Swapping side chains on a nanobody against a DUF1844 protein

The starting design was a 113-residue nanobody, modelled against a DUF1844 domain-containing protein from a Leptospiraceae bacterium. It lay across the target's helices, using its framework as well as its CDR2 and CDR3 loops. All structures and outcomes here were computed, with the effect of each change inferred from a predicted complex and never measured.

Target sequence: MADTQVQALNQILAIIDEKATLLKDERYDMPAARRGPERDLILKLIDDALDLGYKIDPRPDAVIEDLYKLQSQLKAII

Starting nanobody: DVQLVESGGGLVQPGGSLRLSCAASESSFSDYPMAWYRQGPGEQRELVAVILSSGTTGYADSVKGRFTISRDNAKNMVYLLMSNLRPEDTAVYYCNRLVNDPWGQGTQVTVSS

Co-folded model of the target and the binder:
């Protein structure tokens, strides 16, 4: 039960990492009109990851803390 | 109180295709991430695919490029389209929200040469 939830969290984290890396990569030429919506999408994915993280036993506190830090970083971008 | 019913399983030949369905009883279905899991003989249940509330999808490495998860929020349905099936895909397939919901009966997929 907890193992299946951990698998799901890890999948969501991989998606978040890929998208956040692309958003931050200056070599990736993302059109300016796409940056805001992409940031907002990643913030929604972080919410999904946090919701799941709080339900996992034992609670993955380090992951939850990292998600809050990334959320704060992304909210500072345009 | 959510009830999830899996269907669409069956016997298929290697290389074949099959579409699984997951019916949900709740009108707030679109608010939840949904996933497909599978459990093969003597194996632990493993994640196959996830579809998030945003519509974003993710897949286990073993099924990338062959399986597609989708949802129809108007019908409260989640689907798993399986293509190019292999004998190792033989399992009972379950859909679930990414929470501590009770597991359903699942739907058996058998890929046999």
């Amino acid at each position: 039960m907890a193992d299946t939830q951990v698998q799901a969290l890890n999948q969501i984290l991989a998606i978040i990492d890929e998208k956040a890396t692309l958003l931050k990569d200056e070599r990736y030429d993302m059109p300016a009109a796409r940056r805001g919506p992409e940031r907002d999408l990643i913030l929604k994915l972080i919410d999904d990851a946090l919701d799941l993280g709080y339900k996992i036993d034992p609670r993955p506190d380090a992951v939850i803390e990292d998600l809050y830090k990334l959320q704060s970083q992304l909210k500072a971008i345009i | 109180d959510v009830q999830l019913v899996e269907s669409g399983g069956g016997l298929v030949q290697p290389g074949g295709s099959l579409r699984l369905s997951c019916a949900a009883s709740e009108s707030s279905f679109s608010d939840y991430p949904m996933a497909w899991y599978r459990q093969g003989p003597g194996e632990q249940r493993e994640l196959v695919a996830v579809i998030l509330s945003s519509g974003t999808t993710g897949y286990a490495d073993s099924v990338k490029g062959r399986f597609t998860i989708s949802r129809d929020n108007a019908k409260n349905m989640v689907y798993l389209l399986m293509s190019n099936l292999r004998p190792e895909d033989t399992a009972v397939y379950y859909c679930n929200r990414l929470v501590n919901d009770p597991w359903g009966q699942g739907t058996q997929v058998t890929v046999s040469s």

Residues are numbered sequentially along each chain, without an antibody numbering scheme. The nanobody's framework residues Tyr37, Arg45, Leu47 and Trp103 gathered around the target's Thr4, Gln7 and Gln11. In CDR2, Leu52 rested on the target's Ile12, Ser54 on Lys44 and Thr56 on Ile15. In CDR3, Leu98 met the target's Ala8 and Leu52, Val99 lay against Lys55, and Asn100 hydrogen-bonded to Gln5. Both chains have a Leu52, so the target's is always labelled as such. Each mutant was built from and compared with the reference, the best design up to that point.

The first mutant combined Pro33 to Leu in CDR1 with Ser54 to Tyr in CDR2, and it ranked far lower. Pro33 had grazed the target's Asp48 and Ser54 had leaned on Lys44, but the mutant had no reliable placement. Both swaps added bulk, and either could have been responsible.

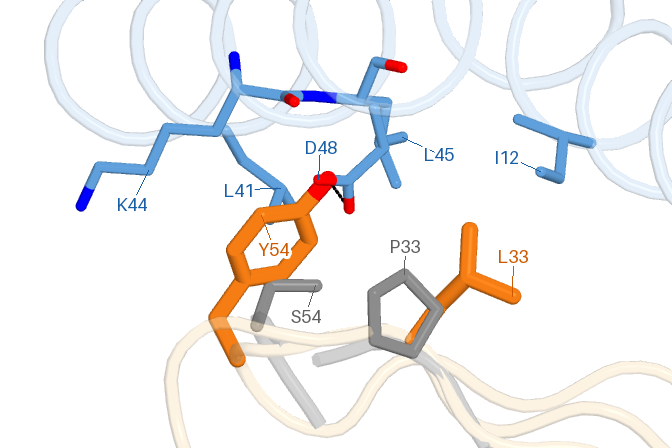
Pro33 to Leu and Ser54 to Tyr near the target's Lys44 and Asp48, with old side chains in gray, new ones in orange and target residues in blue. Throughout, dashed lines are the polar contacts of just the one model drawn; the text counts only contacts that most of the models share.

Leu98 to Ile in CDR3 was predicted to be harmless, though no improvement, and was not kept. Like leucine, isoleucine sat against the target's Ala8 and Leu52, while the nanobody's Pro33 settled onto Asp48. This nonpolar patch seemed to accept either shape.

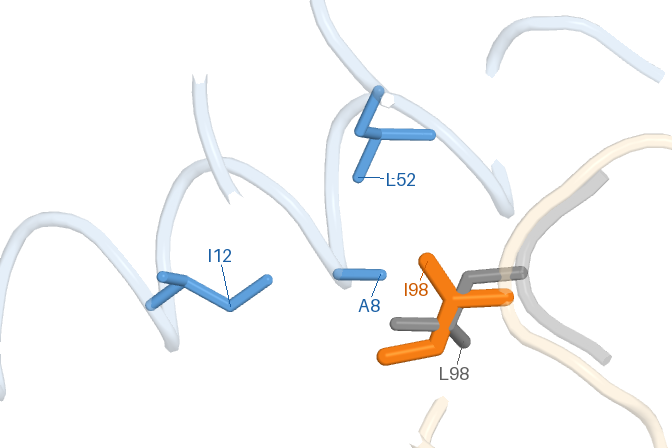
Leu98 to Ile beside the target's Ala8, Ile12 and Leu52.

Ser53 to Asn in CDR2, together with Leu98 to Met, was strongly disfavored by the calculation. Ser53 had only brushed the target's Lys44 and Asp48, and the new complex was too uncertain to interpret. Methionine is nonpolar like leucine but more flexible, and its effect could not be separated from the asparagine's.

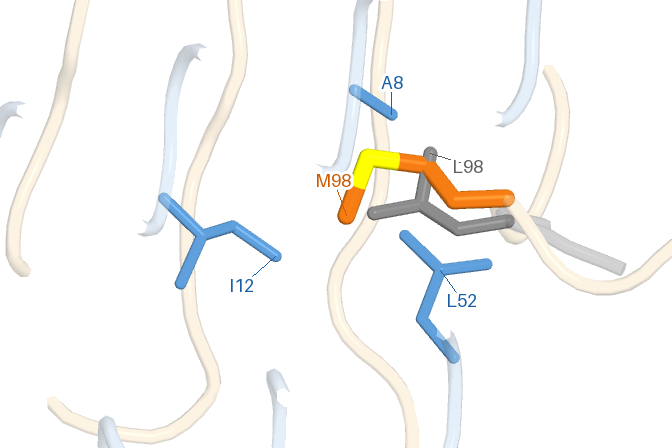
Leu98 to Met with the target's Ala8, Ile12 and Leu52.

Changing the nanobody's Leu52 to Arg was computed to be highly unfavorable. The leucine had covered the target's Ile12, and no dependable binding mode emerged without it. A long, charged side chain was probably a poor match for that greasy surface.

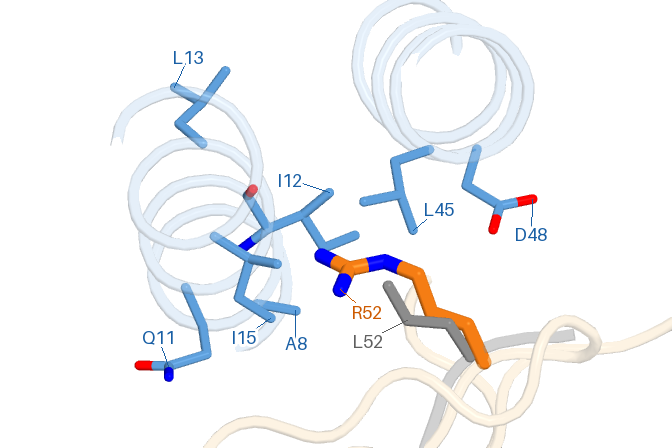
Leu52 to Arg, laid onto the earlier design's pose, near the target's Ile12, Ile15 and Leu45.

Gly58 to Tyr in CDR2, paired with Leu98 to Asn, ranked far below the reference. Gly58 had skimmed the target's Gln11 and Ile15, and the mutant's position was left unresolved. A ring in place of glycine might have crowded the helix, while asparagine brought a polar amide to a nonpolar patch.

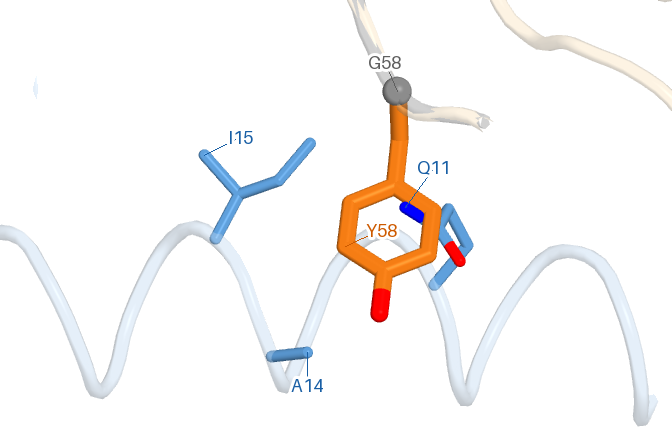
Gly58 to Tyr, laid onto the earlier design's pose, by the target's Gln11, Ala14 and Ile15.

Gly58 to Tyr with Leu98 to Ala was predicted to be very harmful, again with no trustworthy complex. Alanine would offer the target's Ala8 and Leu52 much less surface than leucine did, but the tyrosine shared with the previous mutant could have explained both results.

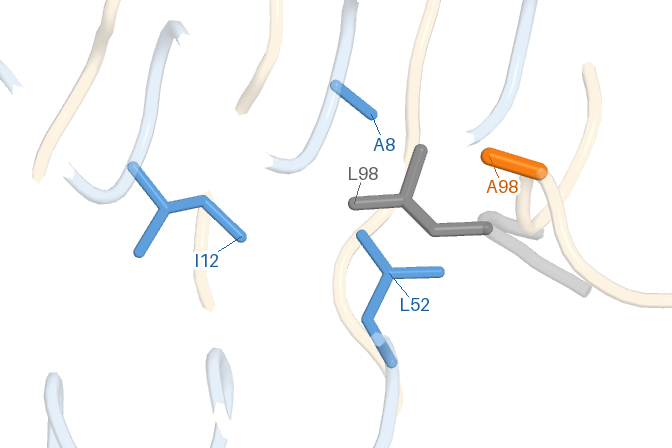
Leu98 to Ala, laid onto the earlier design's pose, facing the target's Ala8, Ile12 and Leu52.

Tyr59 to Asn at the end of CDR2, with Asn100 to Asp in CDR3, ranked higher and became the reference. Position 59 stayed in slight contact with the target's Gln11, and position 100 went from a hydrogen bond with Gln5 to a faint touch. Elsewhere, Pro33 came to rest on the target's Asp48, and the backbone of Ser53 hydrogen-bonded to it. The gain may have come from that tighter seating, but neither swap was tested alone.

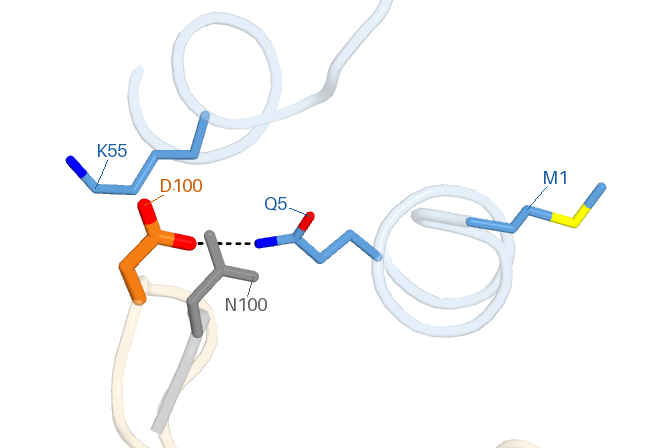
Asn100 to Asp near the target's Met1, Gln5 and Lys55.

The calculation heavily disfavored Ser54 to Asp. Serine had lain against the target's Lys44, so an acid might have looked like a natural partner, yet the mutant found no convincing placement. The target's Leu41 and Leu45 were also close, and a charge beside them may have cost more than the lysine could repay.

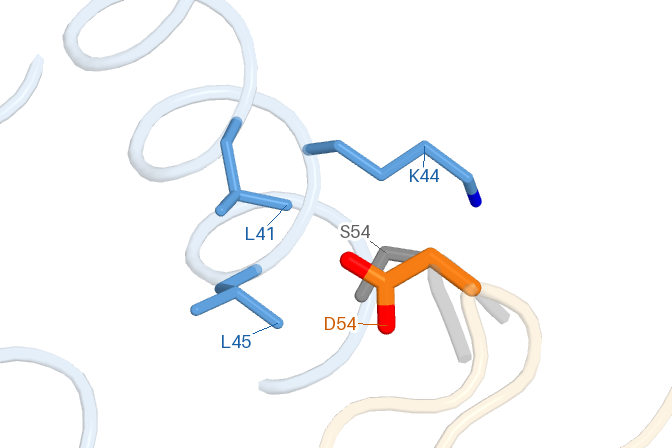
Ser54 to Asp among the target's Leu41, Lys44 and Leu45.

Ser54 to Ala was predicted to be helpful and was carried forward. Alanine only lightly touched the target's Leu41 and Lys44, so closer packing did not explain the gain. Dropping the hydroxyl perhaps suited surroundings made largely of leucines and the lysine's hydrocarbon stem.

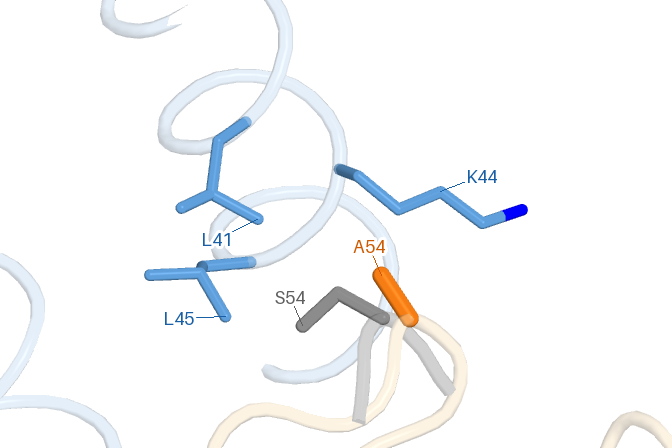
Ser54 to Ala next to the target's Leu41, Lys44 and Leu45.

A mutant taking the nanobody's Leu52 to Gly and Gly58 to Tyr ranked much lower. By now the leucine spanned the target's Ile12 and Leu45. This pair removed that side chain and added bulk near Gln11 and Ile15, leaving no credible complex and no way to divide the blame.

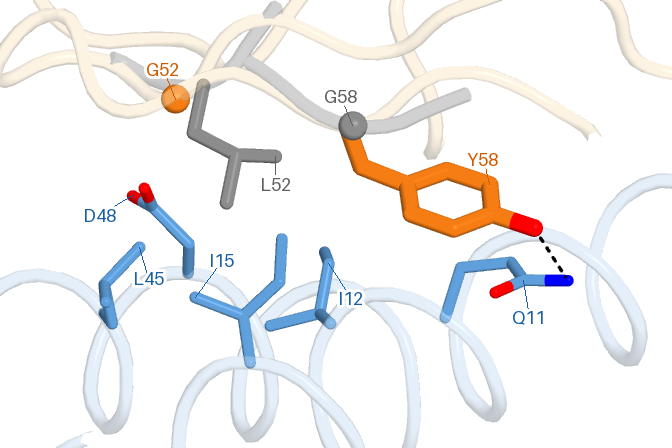
Leu52 to Gly and Gly58 to Tyr near the target's Gln11, Ile12, Ile15 and Leu45.

On its own, Leu52 to Val in the nanobody was computed to be strongly unfavorable, and the docking became uncertain. Valine is nonpolar but shorter, and it branches next to the backbone. Spanning the target's Ile12 and Leu45 apparently took leucine's reach as well as its greasiness.

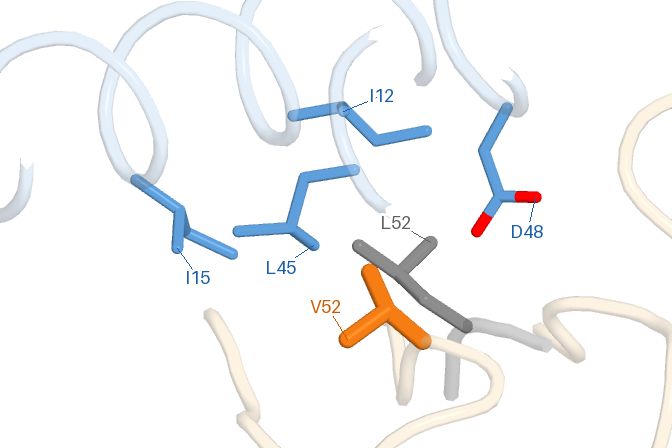
Leu52 to Val with the target's Ile12, Ile15, Leu45 and Asp48.

Thr56 to Trp in CDR2 was predicted to be severely harmful. Threonine had nestled against the target's Ile15 and Leu45, whereas the mutant had no well-defined fit. Tryptophan often suits nonpolar neighbors, but here it was probably too large.

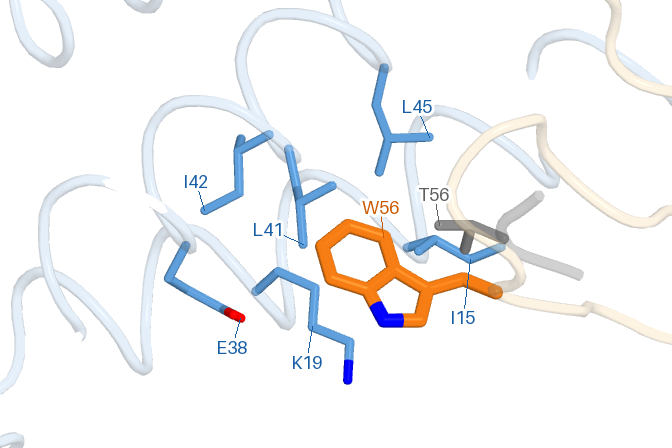
Thr56 to Trp near the target's Ile15, Lys19, Leu41 and Leu45.

Gly58 to Tyr with Leu98 to Ala came up again on the updated reference and ranked far lower. As before, no reliable placement survived. The swaps adopted since had not offset the added ring near the target's Ile15, the reduced cover for its Ala8 and Leu52, or both.

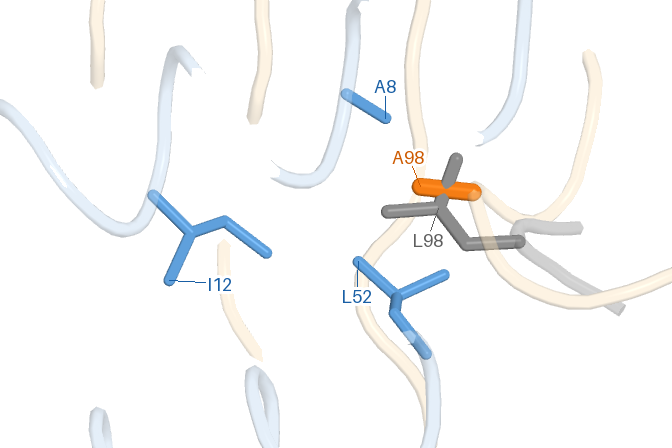
Leu98 to Ala alongside the target's Ala8, Ile12 and Leu52.

Leu98 to Ile also returned, and it ranked about level with the reference, which kept its leucine. Contacts with the target's Ala8 and Leu52 held, and the nanobody's Val99 now reached that same leucine, to no clear benefit.

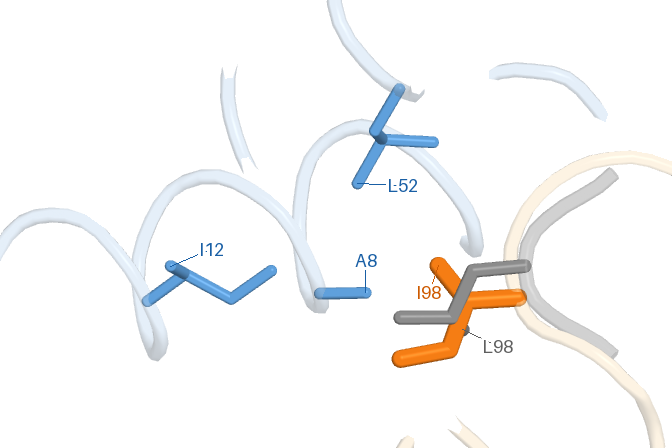
Leu98 to Ile against the target's Ala8, Ile12 and Leu52.

Leu98 to Trp was computed to be unfavorable. Tryptophan kept the contacts with the target's Ala8 and Leu52, extended to Ile12, and formed a backbone hydrogen bond with Gln5. These additions did not account for the lower ranking, though the broad ring may have fitted less comfortably than a medium-sized aliphatic chain.

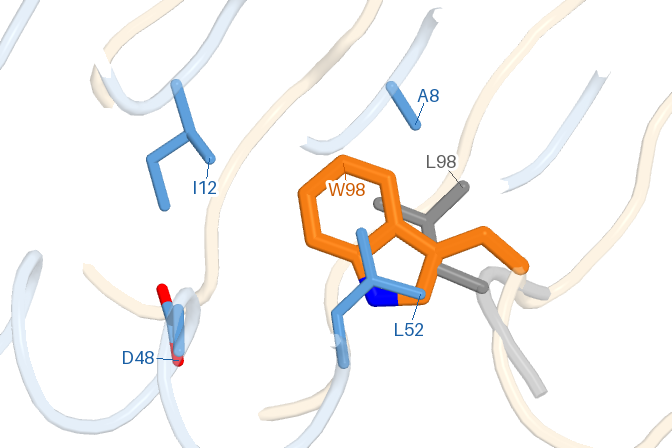
Leu98 to Trp among the target's Ala8, Ile12, Asp48 and Leu52.

Swapping the nanobody's Leu52 to Asp and Gly58 to Ala was sharply disfavored by the calculation. The mutant could not be placed with confidence. An acid would be a poor substitute for leucine on the target's Ile12 and Leu45, but the new methyl near Ile15 could also have mattered.

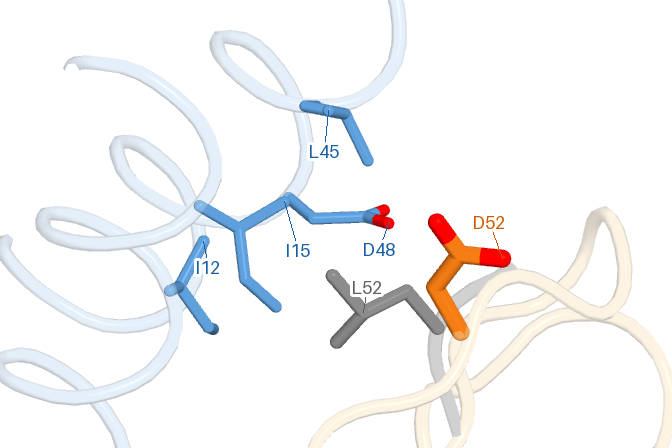
Leu52 to Asp, laid onto the earlier design's pose, near the target's Ile12, Leu45 and Asp48.

Gly58 to Ala alone ranked far lower. Alanine pressed on the target's Ile15, which glycine had merely skimmed. Either this spot had no room for even a methyl, or the loop needed a backbone shape that glycine adopts most easily. Both readings also fit the results for the Tyr58 mutants.

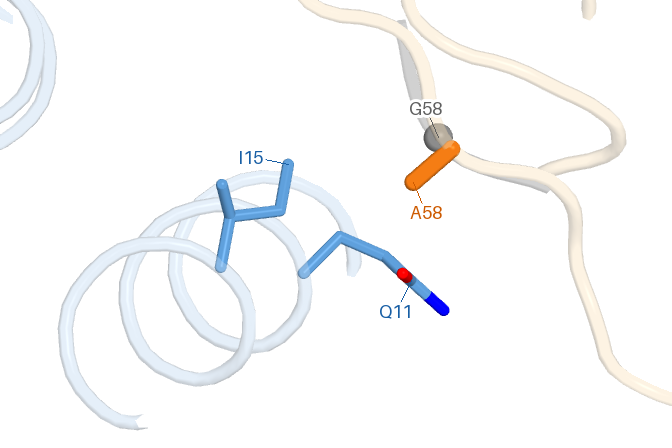
Gly58 to Ala beside the target's Gln11 and Ile15.

Ser53 to Thr with Asn59 to Asp was favored by the calculation, and both entered the reference. Threonine preserved serine's backbone and side-chain hydrogen bonds to the target's Asp48 and also packed against it. Asp59 retained the backbone hydrogen bond that Asn59 had by then formed with Gln11. The extra methyl was a plausible source of the gain, although the two swaps were never separated.

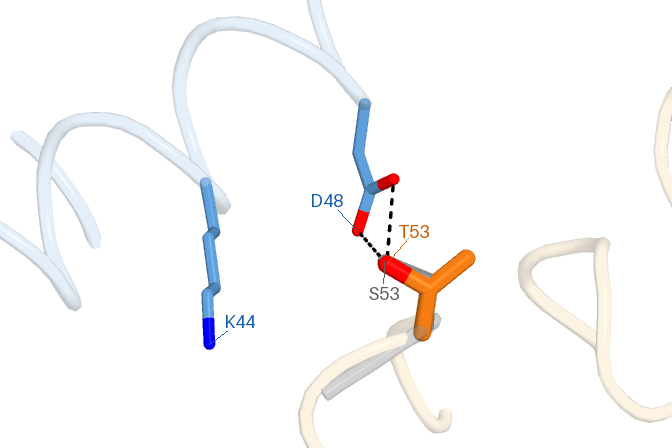
Ser53 to Thr with the target's Lys44 and Asp48.

Ala54 to Pro was computed to be favorable and was kept. In the reference, alanine had come to rest on the target's Lys44, and proline added Leu41 and Leu45. Its compact nonpolar ring likely filled this spot better, and it may also have stiffened the loop.

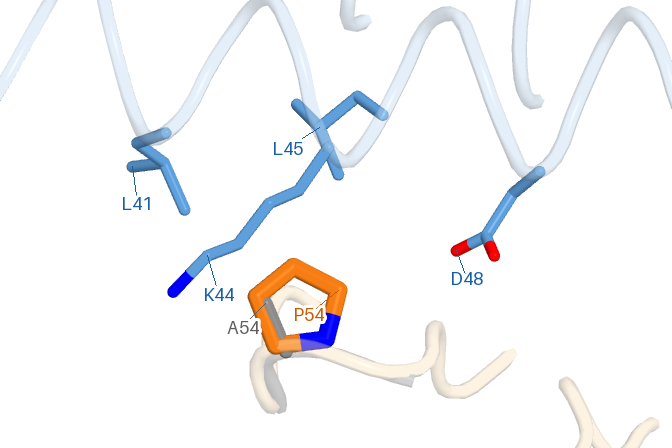
Ala54 to Pro against the target's Leu41, Lys44 and Leu45.

That last mutant was the best design overall, ranking far above the start with a confidently predicted interface. It carried Thr53, Pro54, Asp59 and Asp100, and in this model Asp100 hydrogen-bonded to the target's Gln5.

Final nanobody: DVQLVESGGGLVQPGGSLRLSCAASESSFSDYPMAWYRQGPGEQRELVAVILTPGTTGDADSVKGRFTISRDNAKNMVYLLMSNLRPEDTAVYYCNRLVDDPWGQGTQVTVSS

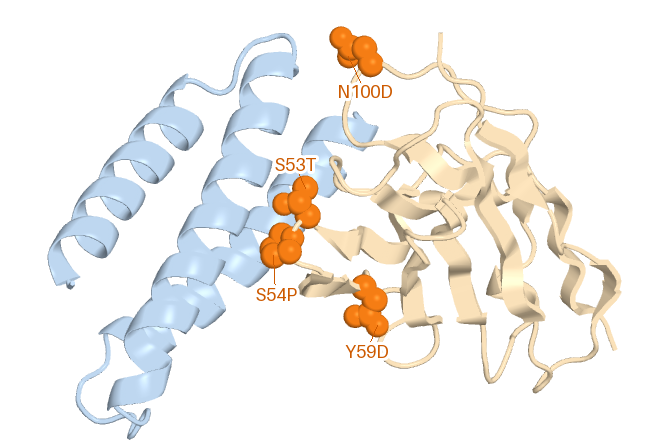
The whole final complex, with the target in pale blue, the nanobody in pale orange and side chains that differ from the start as orange spheres.

For this target, the predictions favor a closely fitted CDR2. That means leucine at binder position 52 across the target's Ile12 and Leu45, a small hydroxyl-bearing residue at 53 for Asp48, and a compact nonpolar residue at 54, best of all proline, against Leu41, Lys44 and Leu45. They favor keeping Thr56 and Gly58, with leucine or isoleucine at 98 over the target's Ala8 and Leu52. Aspartates suit the polar contacts at 59 and 100, though each arrived with another swap. The framework contacts around the target's Thr4, Gln7 and Gln11 persisted but were never varied. The changes the predictions warn against are a charged or shorter side chain at 52, an acid at 54, tryptophan at 56 or 98, and even a methyl at 58.